Client: The target is a YnfU family zinc-binding protein from the Brucella/Ochrobactrum group: MFEKQIIGVTCPKCGSQIEQTIAWLKSNDKVICPGCGTDFTINSERLSAGLKKAEEAFSKLRKSREL

The starting nanobody is: EVQLVESGGGLVQPGGSLRLSCAASGRGYTILFMAWYRQAPGKGRELVAGILMSGTTGYADSVKGRFTISRDNAKNTLYLQMNSLRPEDTAVYYCVAYAVQLVKIPGDDDDPDWYWGQGTLVTVSS

Co-folded model of the target and the binder:
Amino acid sequence: MFEKQIIGVTCPKCGSQIEQTIAWLKSNDKVICPGCGTDFTINSERLSAGLKKAEEAFSKLRKSREL
Amino acid sequence: EVQLVESGGGLVQPGGSLRLSCAASGRGYTILFMAWYRQAPGKGRELVAGILMSGTTGYADSVKGRFTISRDNAKNTLYLQMNSLRPEDTAVYYCVAYAVQLVKIPGDDDDPDWYWGQGTLVTVSS
Repeated sequence: MFEKQIIGVTCPKCGSQIEQTIAWLKSNDKVICPGCGTDFTINSERLSAGLKKAEEAFSKLRKSREL
Repeated sequence: EVQLVESGGGLVQPGGSLRLSCAASGRGYTILFMAWYRQAPGKGRELVAGILMSGTTGYADSVKGRFTISRDNAKNTLYLQMNSLRPEDTAVYYCVAYAVQLVKIPGDDDDPDWYWGQGTLVTVSS
């Protein structure tokens, strides 16, 4: 479900939004900002852990209200 | 760190509408979950609506059918469209985000965390 989802990462140098699929970010450890050309390293393990925790937080909302 | 700035609050009559906005920013971060909370005078904080990065939404029963949460990924902005407002909707509304520092920055590596805006006041009164 999430693998084809596009998410944005804020460029640490220029602040541009870098949009890529979750699948691409998990399989690539470097990304180039289209706004300024700077490359930087992606923490794919942190992405995976964060996705799991975000789903847990959302499930609390669903349990509370049958959302 | 992530900064969240709410806007769009104000005074509105019962039955009216308001649209709240929350602009998010954070160097090297990506936002995985966003939500609106509210706190009425003398009460605790109440989760109102949430949205996953997939676009999946959820609502508290008290607002279902009247409020719509949405997100503009390109602008990194969260919205709450509030229709058919009632006096009991009066509260300070907070934008909340769960964000992860996805870009490795030597010497600046924060754990994922929850970030809160300053709040925007919505008053529903005739």

How does it sit, numbering each chain sequentially?

Consultant: CDR1 runs along target residues Gly8 to Pro12. Binder Leu32, Phe33, Leu52 and Tyr98 cover the target helix from Gly50 to Phe58. In CDR3, Leu102 and Lys104 pair their backbones with target Asn43 and Thr41, while Asp109 and Asp111 form salt bridges with target Arg46. All structures and effects here come from comparing computed models, not from measurement.

Client: What about Tyr98Asn with Leu102Arg?

Consultant: Tyr98 lies against target Gly50, Lys53 and Ala54, and Leu102 against target Val9, Ile42 and Leu47. The pair is expected to hurt. No reliable pose emerges, so a cost for putting charge into a greasy patch is only a guess.

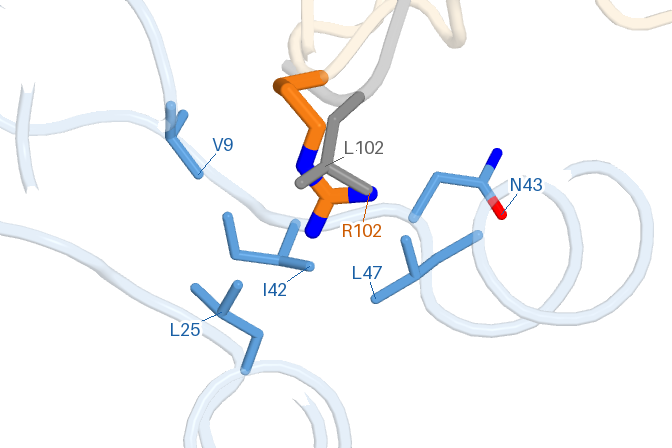
Leu102Arg, old side chain gray and new orange, with target Val9, Ile42 and Leu47 in blue. These views use one predicted model apiece and draw its polar contacts as dashes; the discussion ignores those that don't recur across predictions.

Client: And Leu102Pro with Val103Ile?

Consultant: Beside Leu102's patch, Val103 touches target Pro12 and Phe40. Little difference is expected. Proline loses target Ile42 while isoleucine adds target Val9, plausibly an even hydrophobic trade.

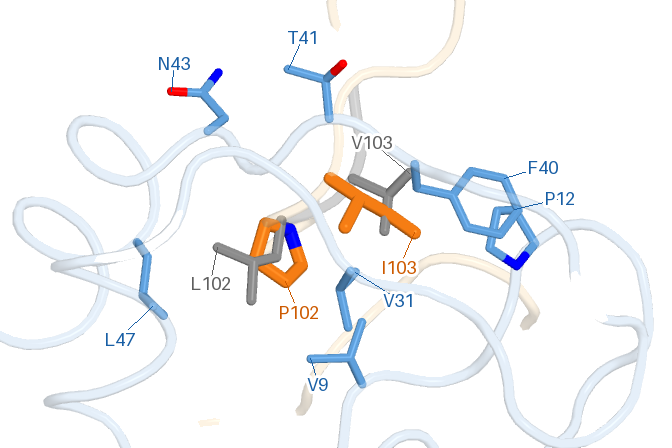
Leu102Pro and Val103Ile with target Val9, Pro12, Phe40 and Leu47.

Client: Tyr29Arg with Leu102Gly?

Consultant: Tyr29 and Leu102 make backbone hydrogen bonds to target Thr10 and Asn43, respectively. This variant should be neutral. Glycine gives up leucine's packing but keeps its bond, suggesting that this side chain is dispensable.

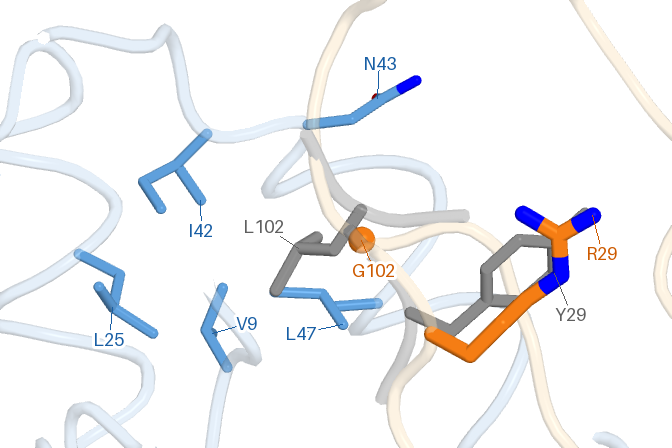
Leu102Gly, made with Tyr29Arg, near target Val9, Ile42, Asn43 and Leu47.

Client: Arg27Met with Leu102Tyr?

Consultant: Arg27 hydrogen-bonds to the backbone of target Pro12, and Leu102 occupies its hydrophobic patch. The prediction holds level. Met27 lies along target Pro12 to Cys14 and Tyr102 bonds to target Thr10, but binder Lys104 loses its backbone pairing, perhaps cancelling any gain.

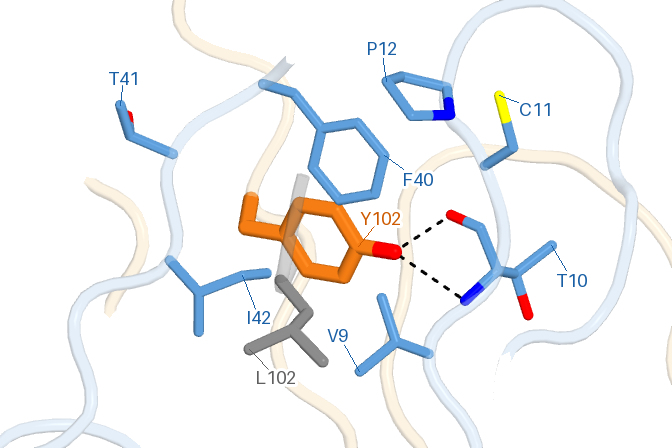
Leu102Tyr with target Thr10, Pro12, Phe40 and Ile42, the old binder overlaid on the new pose.

Client: Tyr29Phe with Ser54Thr?

Consultant: Tyr29 holds target Thr10 through its backbone, and Ser54 in CDR2 touches target Phe2. No real effect is expected. Both conservative changes keep those contacts, adding packing on target Thr10 and Gln5.

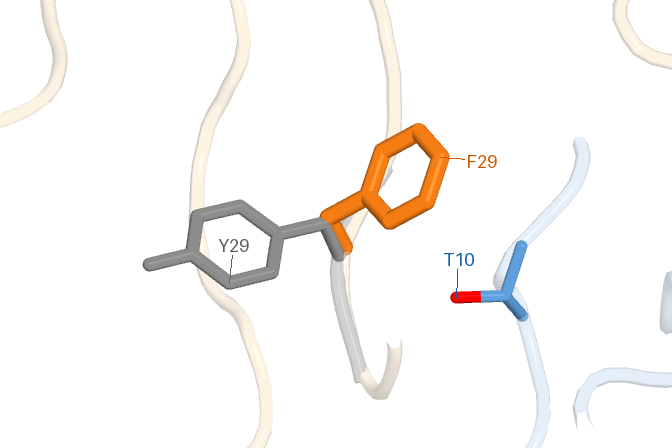
Tyr29Phe beside target Thr10.

Client: Tyr98Leu with Asp111Asn?

Consultant: Tyr98 rests on the target helix, and Asp111 pairs with target Arg46. Together they are expected to help, and this variant becomes the parent, the base for further changes. Leu98 keeps target Lys53 and Ala54, binder Asp108 takes over the salt bridge, and CDR1 loses backbone bonds to target Thr10. A smaller hydrophobe may sit better on the helix, though neither change is isolated.

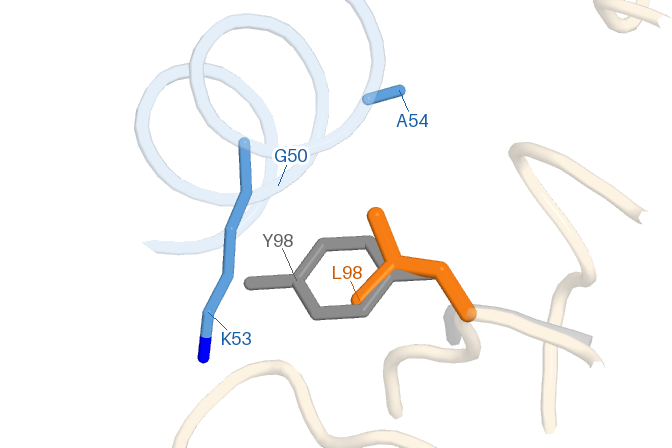
Tyr98Leu with target Gly50, Lys53 and Ala54.

Client: Asp108Tyr with Trp114Asn?

Consultant: Asp108 now bridges to target Arg46, and Trp114 touches target Ala57. The variant is expected to match the parent. Both contacts fade, but binder Asp109 picks up the arginine, so neighbouring aspartates seem able to cover for each other.

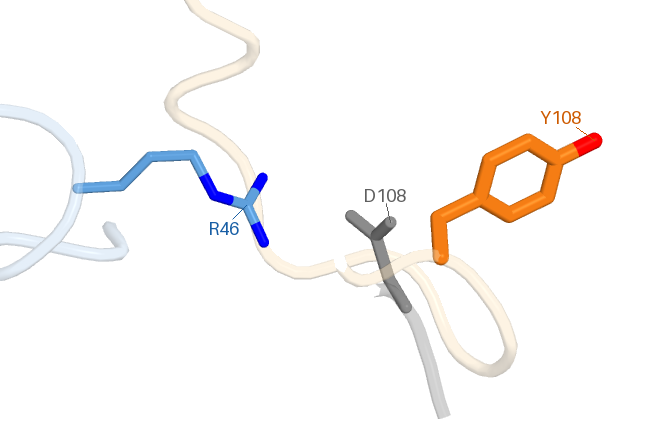
Asp108Tyr beside target Arg46.

Client: Gly50Tyr with Val100Gln?

Consultant: Binder Gly50 only grazes target Phe58 and Leu61, while Val100 leans on target Arg46. These are expected to hurt badly. Both new residues pack against those same partners, but binder Phe33 and Leu52 lose target Ala54. The ring may wedge the surfaces apart, and glutamine may suit its site less than valine.

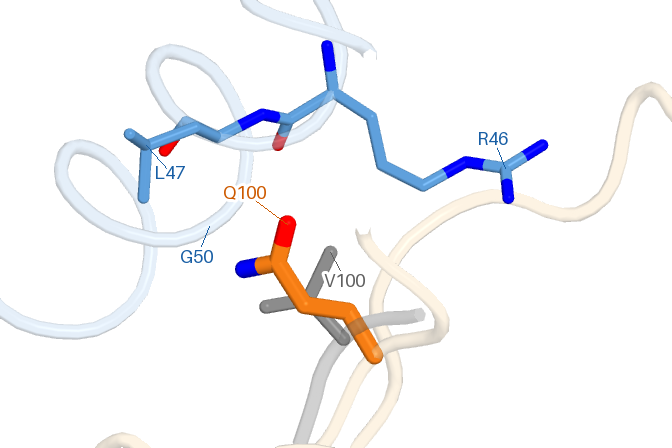
Val100Gln with target Arg46, Leu47 and Gly50.

Client: Gly28Ala with Ser54Gly?

Consultant: Gly28 brushes target Thr10, and Ser54 brushes target Gln5. Neither help nor harm is expected. The replacements stay just as peripheral, which probably explains it, although binder Met53 sheds some contacts.

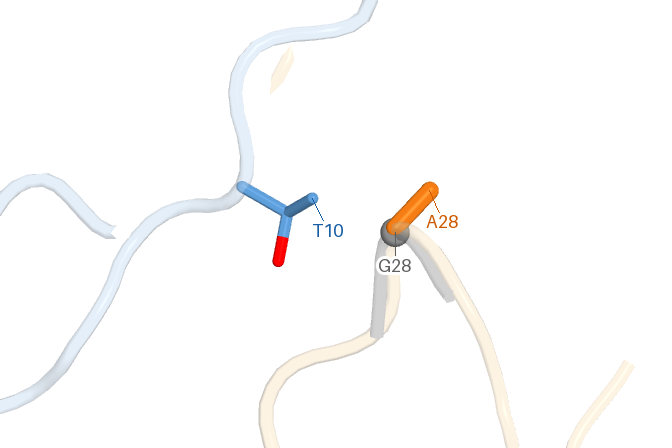
Gly28Ala beside target Thr10.

Client: Ser54Thr with Asp113Phe?

Consultant: Ser54 is marginal, and Asp113 in CDR3 has no lasting target contact. This pair is expected to help, and both join the parent. Thr54 meets target Phe2, while Phe113 spreads over target Arg46, Ala49, Gly50 and Lys53. The small alanine and glycine probably leave room for a ring between the long side chains. Ser54Thr was in a neutral variant earlier, which points to phenylalanine without proving it.

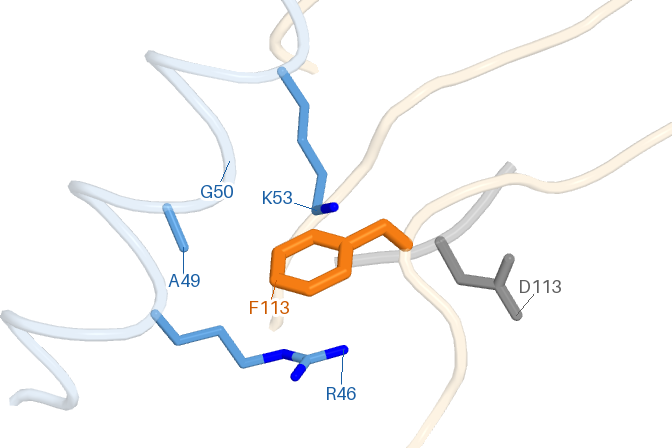
Asp113Phe with target Arg46, Ala49, Gly50 and Lys53.

Client: Phe33Leu with Gly58Asn?

Consultant: Phe33 covers target Ala54, Ala57 and Phe58, and binder Gly58 skims target Phe58 and the Leu61 to Ser64 loop. The changes are expected to hurt. Leu33 loses target Ala57. Asn58 bonds to target Arg65, but binder Thr57 and Tyr59 lose their backbone bonds to target Ser64 and Arg62, and binder Asp61 loses its salt bridge. A side chain at 58 may push that loop away.

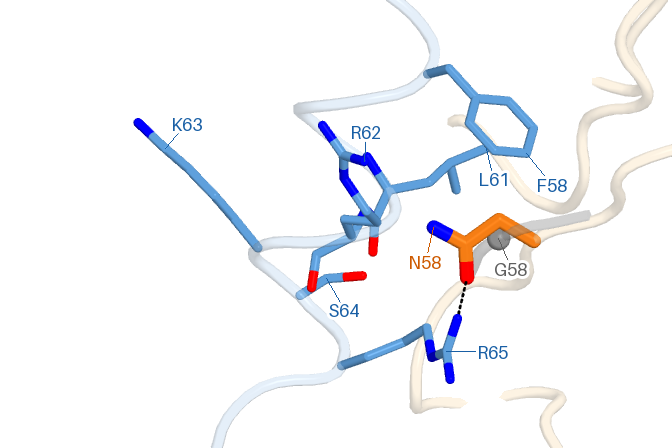
Gly58Asn with target Phe58 and Leu61 through Arg65.

Client: What if Gly58Asn comes with Lys104Gln?

Consultant: Gly58 borders that loop, and Lys104 contacts target Thr41 and Asn43. This too is expected to hurt. Gln104 keeps target Thr41, but the same loop bonds vanish with Phe33 intact, strengthening the case that position 58 needs glycine.

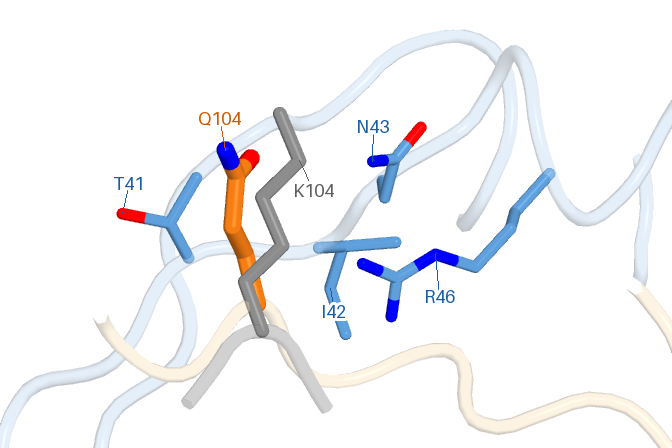
Lys104Gln with target Thr41 and Asn43.

Client: Thr54His with Asn111Tyr?

Consultant: Thr54 touches target Phe2, and Asn111 bonds through its backbone to target Arg46. The outlook is unchanged. His54 makes only glancing contacts, and Tyr111 keeps the bond, which presumably needs no particular side chain.

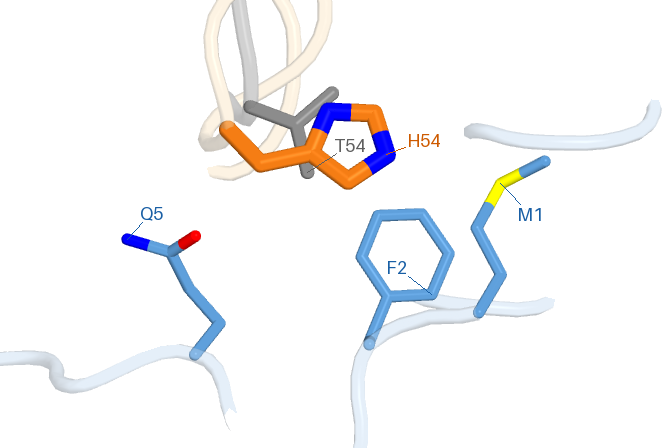
Thr54His with target Met1, Phe2 and Gln5.

Client: Leu52Trp with Tyr59Leu?

Consultant: Leu52 sits among target Phe2, Ala54 and Phe58, while Tyr59 bonds to target Arg62 and touches Ser64. A neutral result is expected. Leu59 keeps the backbone bond and Trp52 adds target Glu55, while nearby packing gains and losses seem to balance.

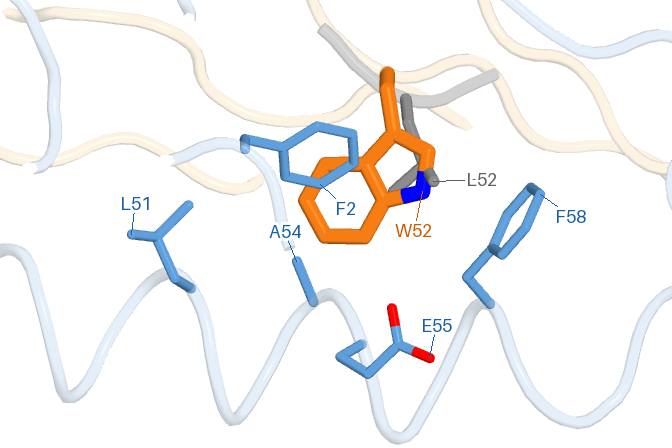
Leu52Trp with target Phe2, Leu51, Ala54, Glu55 and Phe58.

Client: And Leu52Trp with Val100Gln?

Consultant: Leu52 has those same partners, and Val100 rests against target Arg46. The combination is expected to hurt. Trp52 packs as before, and Gln100 adds a bond to the arginine's backbone. Both variants carrying Gln100 fare worse, so that bond may not repay the cost of stripping water from an amide.

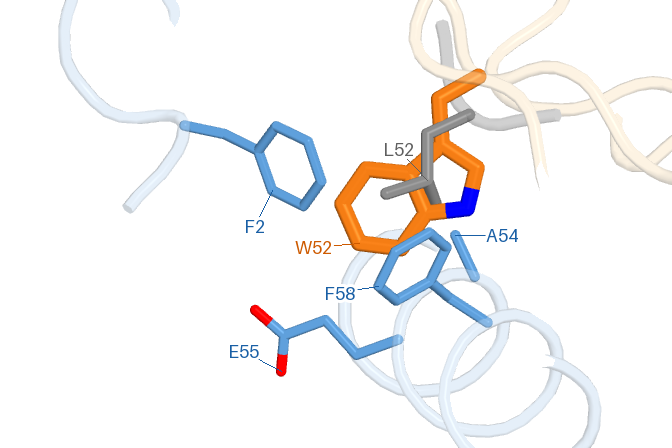
Leu52Trp with target Phe2, Ala54, Glu55 and Phe58.

Client: Leu32Tyr with Thr54His?

Consultant: Leu32 nestles against target Gly50 and Leu51, and Thr54 against target Phe2. Expect this one to hurt. Tyr32 bonds to the backbone of target Leu47, but His54 leaves target Phe2 and binder Leu102 loses target Ile7. Since histidine was tolerated earlier, tyrosine's bulk is the likelier cause.

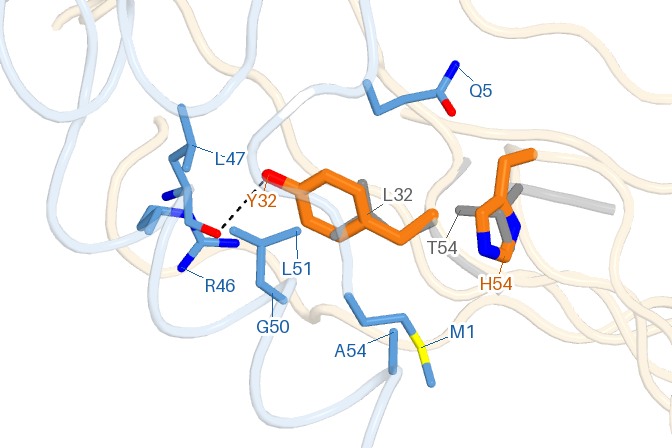
Leu32Tyr and Thr54His with target Gln5, Leu47, Gly50 and Leu51.

Client: Met53Leu with Trp114Ile?

Consultant: Met53 contacts target Phe2, Gln5 and Ile22, and Trp114 contacts target Ala57. The variant should perform like the parent. Leu53 trades target Ile22 for Ile7, and Ile114 loses touch. Binder Tyr59 and Asp61 also release target Arg62, and the contacts don't explain why that is tolerated here.

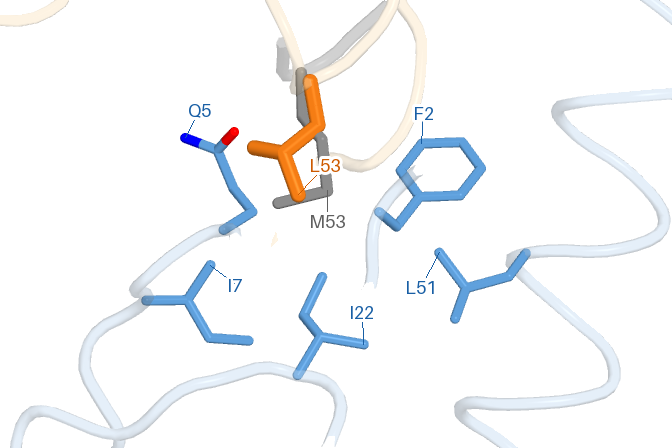
Met53Leu with target Phe2, Gln5, Ile7 and Ile22.

Client: Thr30Phe with Gln101Thr?

Consultant: Thr30 scarcely reaches target Ile7 and Gly8, and Gln101 just meets target Asn43. No shift is expected. Phe30 settles against target Ile7 and Thr101 stays marginal, so these may be edge positions.

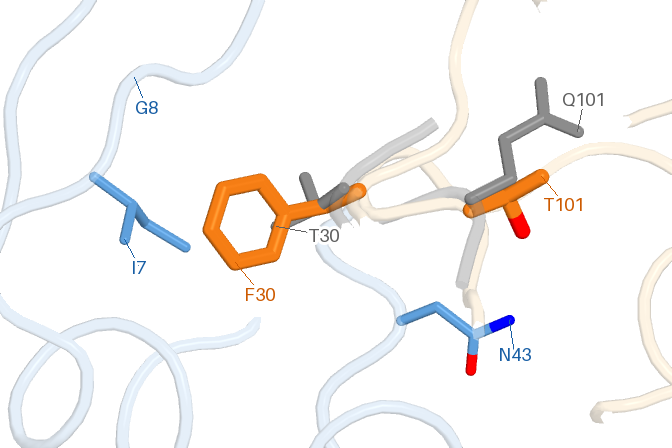
Thr30Phe and Gln101Thr with target Ile7, Gly8 and Asn43.

Client: Met53Ile with Thr56Ile?

Consultant: Met53 lies against target Phe2, Gln5 and Ile22, and Thr56 against target Phe58 and Lys63. The two are expected to help, and both are kept. Ile53 contacts target Phe2, Gln5 and Ile7, while Ile56 spans target Met1 and Phe58. Branched hydrophobes plausibly fill the space between the target's N-terminus and helix, though the credit cannot be divided.

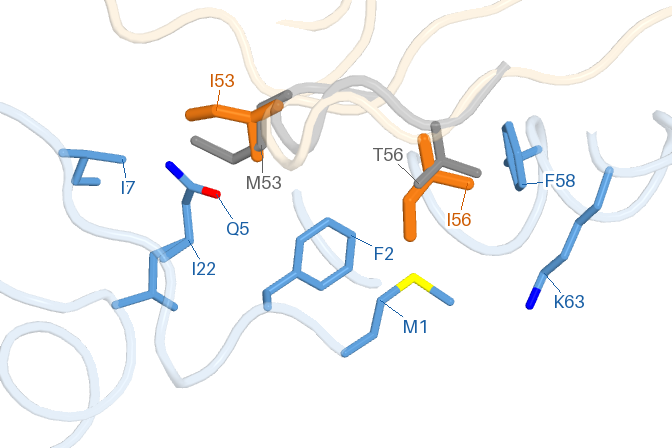
Met53Ile and Thr56Ile with target Met1, Phe2, Gln5, Ile7 and Phe58.

Client: Which design comes out best overall?

Consultant: That last variant: EVQLVESGGGLVQPGGSLRLSCAASGRGYTILFMAWYRQAPGKGRELVAGILITGITGYADSVKGRFTISRDNAKNTLYLQMNSLRPEDTAVYYCVALAVQLVKIPGDDDNPFWYWGQGTLVTVSS

It carries Met53Ile, Ser54Thr, Thr56Ile, Tyr98Leu, Asp111Asn and Asp113Phe. It is predicted to be far better than the start, with a confidently modelled interface.

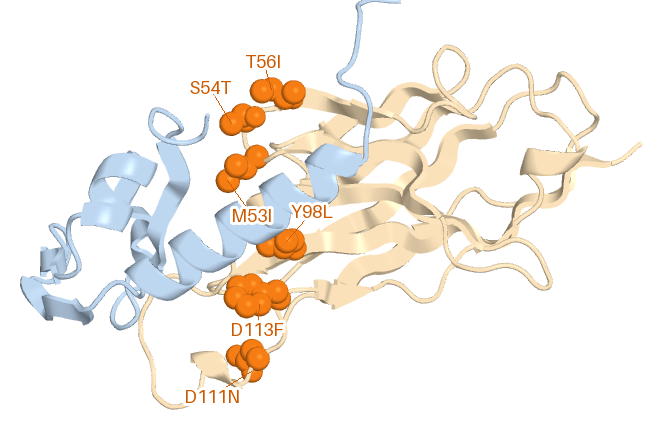
The final complex, target pale blue and binder pale orange, with changed side chains as orange spheres.

Client: So what does this target want from a binder?

Consultant: The predictions favor hydrophobic cover on the target helix, from binder Leu32, Leu98 and Val100 and the rings of Phe33 and Phe113. They also favor aliphatic residues at binder 53 and 56, alongside Leu52, around target Phe2 and Phe58. Backbone bonds hold the flanks: binder 102 and 104 pair with target Asn43 and Thr41, and binder 57 and 59 with target Ser64 and Arg62. Binder positions 54 and 114 accept varied side chains.

With the caution that every change came in a pair, the predictions favor keeping binder Gly50 and Gly58, where room appears tight, and avoiding glutamine at 100, tyrosine at 32, and asparagine at 98 combined with arginine at 102.